# Refining a minibinder against a serine protease inhibitor from Moniliophthora roreri

The surface that this binder covers is made almost entirely of loops. On the target, a serine protease inhibitor from the fungus Moniliophthora roreri, a largely hydrophobic, proline-rich loop lies near a second loop bearing charged residues and a tyrosine. The 94-residue minibinder meets them with four strands and several loops of its own.

Target sequence: MSLKPGLYYIQNRRRYIGSSGEEPPNAQRVIVLPDGVRAPRWLVEKLDDDRYIIKVEEPDGSHASAATVDDKIFVRVEKSEAWHIIPDERGGKDSYVIASADERYKGWVAPEEPEDQILYRLLIVGPSFPPFYPPNETFQFLPVPRE

Starting binder sequence: GPLPSIDEERFRRLAERIAAELSPDARLRLRPAYAVVDLGDAAINLDAGDPGTVRAIVWPDDRPPVVLENENGSPFFPLDDADRVVRLVRRALQ

Predicted complex (target, then binder):
């Protein structure tokens, strides 16, 4: 089932994903957050039936969009890229693969260690029907509760 | 930019040909841009690639998967080149 536009927390293997906060505001690394760090909200916007913009909400309320630089995922203020957010059918209702709308089979790959940056790599698919995706390629989009 | 359209008919024909050439007992399962050729002790993923291409990943039961590559290191093969894909699958399964 396709992801509805809205606000989400994003996790990989139960760890939250966010921006590093240590680079200039216009281009921050997207990282696996260490335990105990407050997770940011991510605004997911739909461009059309198949494509999304994924934005992190900064502490000042502004948004920065996920984009690729040098095979790594950053969030940038003045530039956005389009993504496919593909249901991971075997991983449950909240699990997705984030793939480039511009380069087939490339997308988000979580590193093994906290504080390391999300990579932009060739995605691997496993030989099941429906497909299996390695855990480092799946991301859980958890809806933000309404207040 | 947007990705080019997938040629679903050529992809289907390629997947069917690869399955038939690998084994009379191969089980093929298809979607418009994705296929699994199940050989019992190994499986092959086929994905429609950039315009007119396919990617193949070989999954042996007993060792890590192999993303097939041409001589230039590209994982994309022409949709009319089933013979090369089959040859490389066989080599990966040795």

At the start, the binder's strands lie mainly against target residues L123 to P131, while its loops reach target D102, R104, Y105 and L122. All structures shown, and the effect of every mutation, are computed predictions rather than measurements. Each design is made from the running best and compared with it.

## G1R and L30Y

The first design combines G1R, at the binder's N-terminus, with L30Y in strand 1, and it ranks better than the start. Arginine gives up the backbone hydrogen bond from G1 to target D102 and finds no steady partner. Y30, like the leucine before it, only grazes target F129. Elsewhere, binder A48 gains a backbone hydrogen bond to target R104, while binder N45 loses its hydrogen bond to target G126 and its contact with P127. These shifts do not clearly explain the gain, and neither mutation can be credited alone. Both are carried forward.

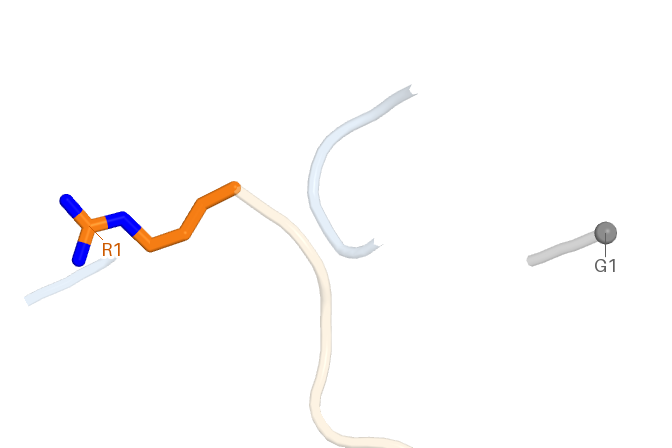
G1R, with the old binder laid onto the new pose, the old residue gray and the new orange; target residues, blue in other close-ups, are too distant to be drawn. In every panel, a dashed line is a polar contact in that particular model; the text follows the consensus of the predictions, so the two can differ.

## N45T

Placing threonine at position 45, in binder strand 3, is predicted to diminish binding. Asparagine rests against target V125 and G126. Threonine hydrogen-bonds to the V125 backbone and contacts G126 and P127, but binder W59 loses its own hydrogen bond to V125. The exchange may be a poor one, and N45 stays.

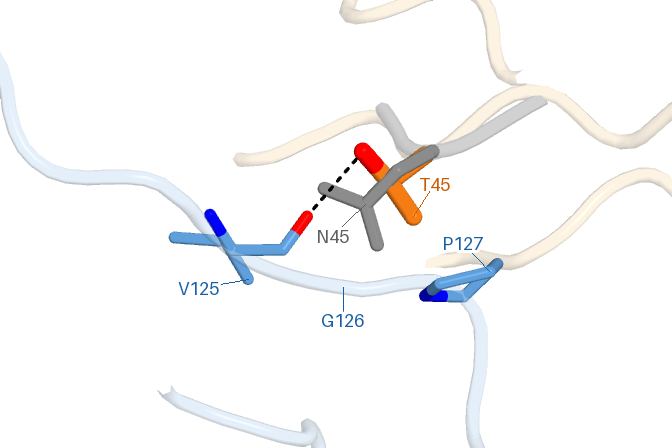
N45T beside target V125, G126 and P127.

## N45S and A48L

With N45S and the loop mutation A48L together, the modelled interaction gets weaker. Serine trades asparagine's packing for a hydrogen bond to the target V125 backbone. Leucine loses the backbone hydrogen bonds from A48 to target R104 and Y105, and merely brushes R104. Binder W59 again loses its bond to V125, and binder A43 comes away from target P127. The cost cannot be divided between the mutations, and neither is kept.

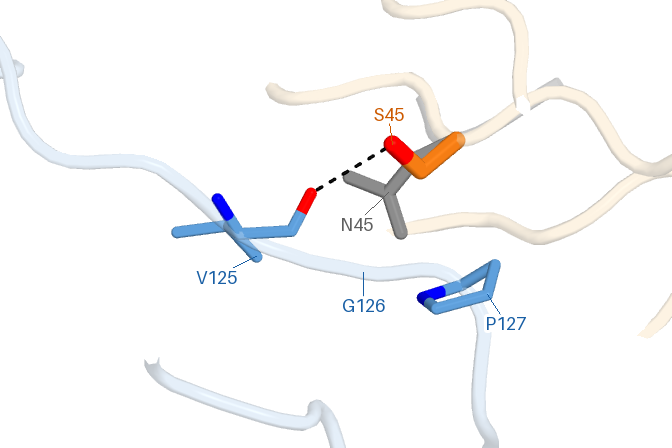
N45S with target V125, G126 and P127.

## N45S and D47I

Pairing N45S with D47I, also in strand 3, ranks worse than the running best. Serine again bonds to the target V125 backbone. Isoleucine leans on V125, whereas aspartate lies against target Y105, and binder A48 loses both backbone hydrogen bonds. Both serine designs fall behind, hinting that a shorter residue fills position 45 less well, although neither isolates it.

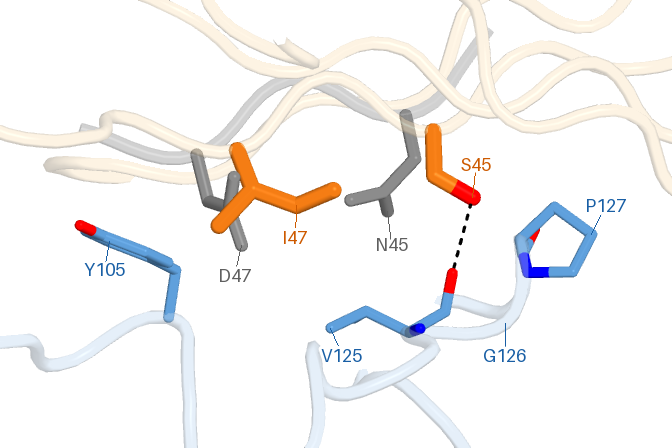
N45S and D47I with target Y105, V125, G126 and P127.

## D47F and I57A

D47F, combined with I57A in strand 4, is predicted to destabilize the complex severely. In the running best, D47 contacts target Y105 and I57 contacts target V125. The variant cannot be placed reliably on the target, so its contacts are unknown. The phenyl ring may crowd the interface, or alanine may leave a hydrophobic gap.

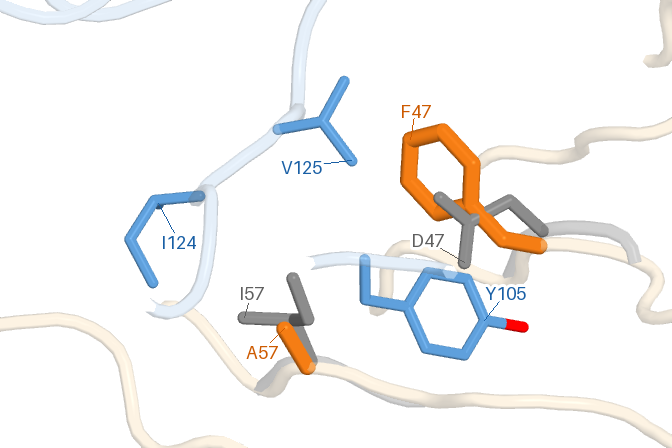
D47F and I57A laid onto the earlier design's pose, with target Y105, I124 and V125.

## R31G and A48L

Combining R31G in strand 1 with A48L is expected to reduce affinity. R31 forms a salt bridge with target E89 and lies against F129 and P131; glycine retains only a faint touch on F129. L48 keeps the backbone bond to target Y105 but not to R104, and binder Y34 loses its bond to the target S128 backbone. New packing by binder V36, N45 and W59 apparently fails to compensate. Losing arginine is a plausible cause, but the pairing leaves this open.

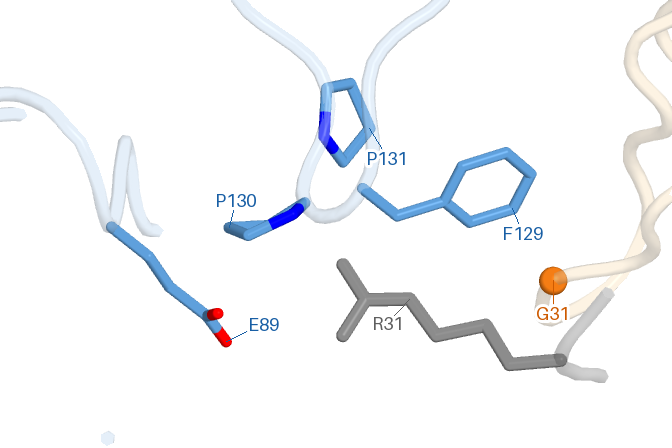
R31G with target E89, F129, P130 and P131.

## R31K

The single mutation R31K ranks far worse. Lysine keeps the positive charge and the contact with target F129, yet loses the E89 salt bridge and the contact with P131. Charge alone therefore seems insufficient: arginine's longer reach and flat guanidinium group probably let it pair with glutamate while covering the neighboring rings. The contacts do not explain why this design loses more than the one containing glycine.

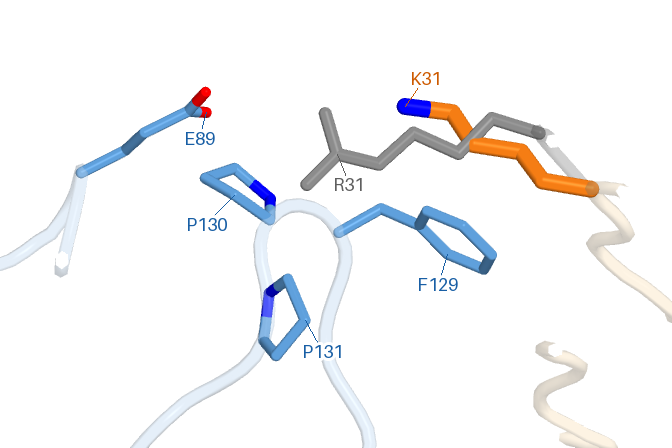
R31K with target E89, F129, P130 and P131.

## A48T

A48T leaves predicted binding essentially unchanged. Threonine only skims target Y105, and alanine's backbone hydrogen bonds to target R104 and Y105 disappear. This suggests that those bonds from the binder loop contribute little. With nothing gained, the running best keeps alanine.

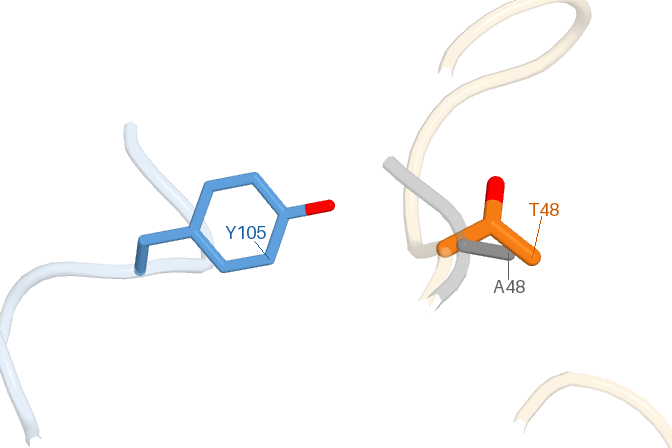
A48T beside target Y105.

## N45I

With N45I, the modelled interaction gets much weaker. Asparagine's fit against target V125 and G126 gives way to a complex with no dependable arrangement. Isoleucine is branched near the main chain, and its side chain cannot hydrogen-bond, so it may suit this exposed target backbone poorly. Taken with threonine and serine, it suggests that both the shape and the polarity of asparagine matter.

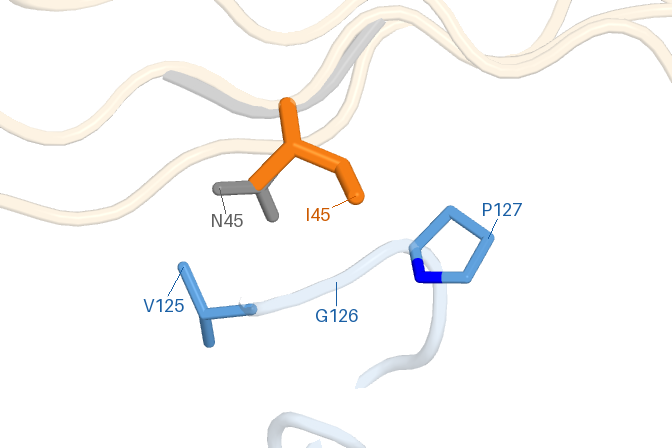
N45I laid onto the earlier design's pose, with target V125, G126 and P127.

## W59I

W59I, in binder strand 4, is expected to reduce affinity sharply. Tryptophan spans target I124, V125, G126 and P127 and hydrogen-bonds to the V125 backbone. With isoleucine, the binder's position becomes uncertain. A small aliphatic side chain probably cannot replace an indole, which supplies both a broad surface and a hydrogen-bond donor.

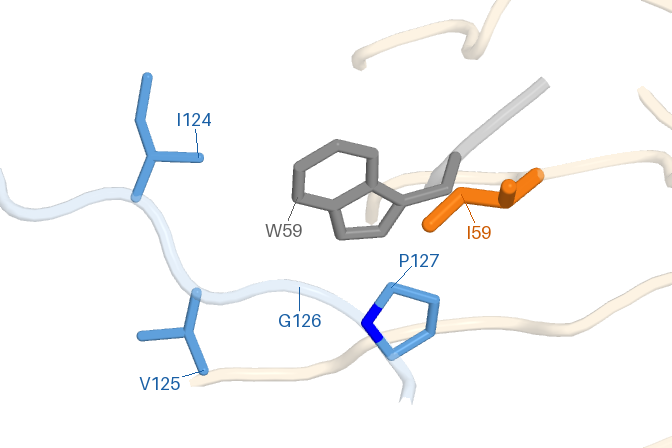
W59I with target I124, V125, G126 and P127.

## F76L

The binder loop mutation F76L is predicted to boost binding. Phenylalanine contacts target R104 and Y105, whereas leucine contacts only Y105. Binder A48 also loses its two backbone hydrogen bonds, again suggesting that they are dispensable. The smaller, more flexible leucine may settle more easily beside the tyrosine, though the contacts alone do not account for the gain. F76L joins G1R and L30Y in the running best.

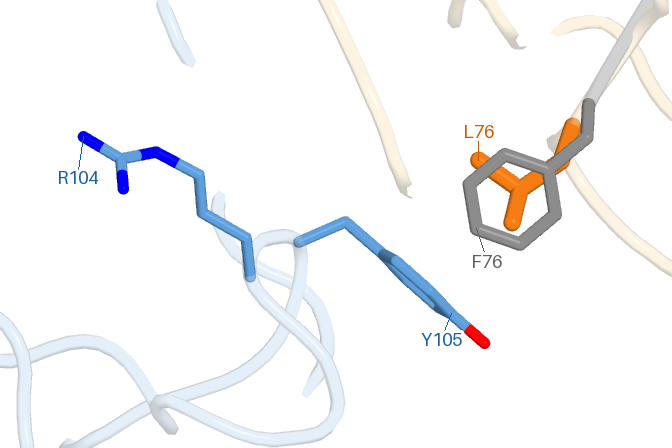
F76L beside target R104 and Y105.

## V67L

V67L, in another binder loop position, ranks far worse than the new running best. Valine sits against target L122, but the larger leucine hardly reaches it. Shape appears to count for more here than added hydrophobic bulk, since moving the branch point changes where the methyl groups lie.

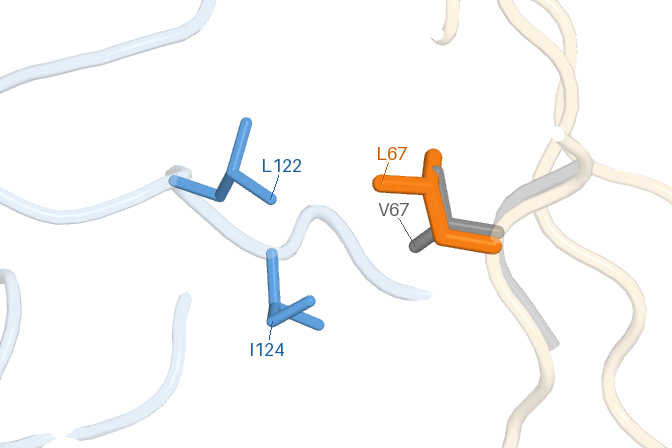
V67L with target L122 and I124.

## R29E

Reversing a charge in binder strand 1 with R29E is predicted to destabilize the complex greatly. Arginine lies against target F129, while the glutamate variant yields no trustworthy placement. Arginine can interact favorably with an aromatic face, and a shorter, negative side chain is likely a poor substitute.

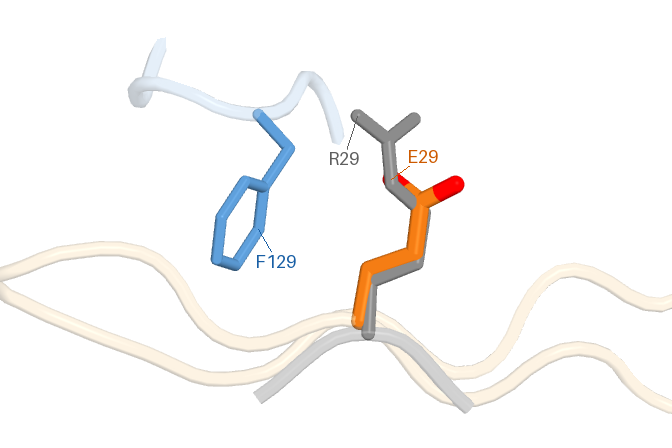
R29E laid onto the earlier design's pose, with target F129.

## G49N

With G49N in the loop after strand 3, the modelled interaction gets stronger. By this stage G49 has no steady target contact, and asparagine itself only grazes target R104. The larger change is next door: binder D50 now rests on R104 and hydrogen-bonds to the backbone of target R104 and Y105. Replacing flexible glycine may favor a loop shape that presents D50 to the target. G49N is carried forward.

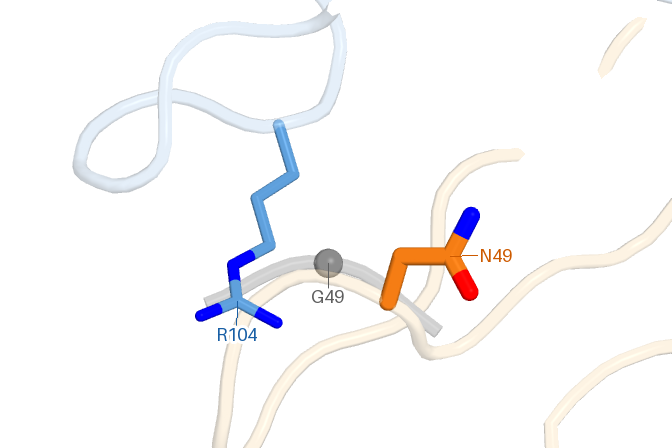
G49N near target R104, with the old binder laid onto the new pose.

## D50V

D50V, in the same binder loop, is predicted to diminish binding markedly. Valine loses aspartate's hydrogen bonds to the backbone of target R104 and Y105 and keeps only marginal contact with R104. A carboxylate can accept hydrogen bonds from backbone amides, which valine's side chain cannot do. This supports the inference that G49N acts through its neighbor, and D50 stays.

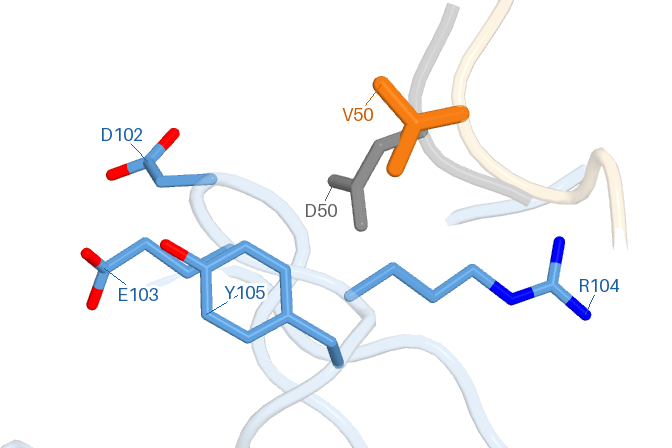
D50V with target D102, E103, R104 and Y105.

## G1R, L30Y, G49N and F76L together

The best design overall carries these four mutations. It ranks far better than the start, and its interface is predicted with confidence.

Final binder sequence: RPLPSIDEERFRRLAERIAAELSPDARLRYRPAYAVVDLGDAAINLDANDPGTVRAIVWPDDRPPVVLENENGSPLFPLDDADRVVRLVRRALQ

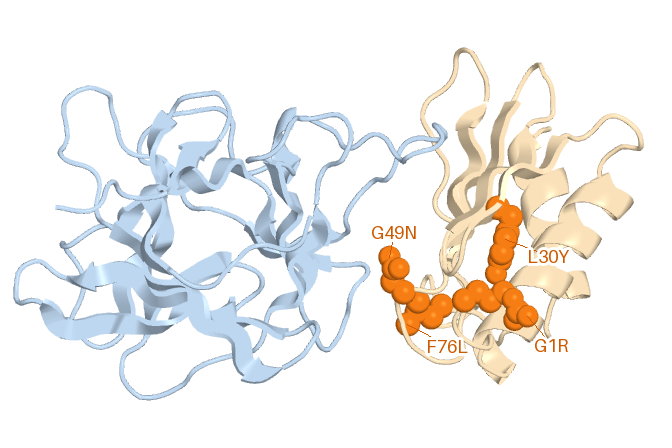
The final complex, with the target pale blue, the binder pale orange and the side chains that differ from the start as orange spheres.

Along the target's proline-rich loop, the predictions favor side chains that combine packing with hydrogen bonds to exposed backbone. Binder W59 and N45 bond to target V125, Y34 to G126 and S128, and R55 to L123. Small hydrophobic residues complete the fit, with binder V36 and A43 on target P127 and V67 on L122. Arginine is favored at binder positions 29 and 31, both against target F129, with R31 also pairing with E89.

At the target's charged loop, the predictions favor aspartate at binder position 50 to engage the R104 and Y105 backbone, asparagine beside it at 49, and leucine over phenylalanine at 76. They disfavor isoleucine at 45 or 59, threonine at 45, valine at 50, glutamate at 29, and D47F combined with I57A. Even the seemingly conservative R31K and V67L carry large predicted costs, so at those positions a side chain's exact shape appears to matter as much as its chemical class.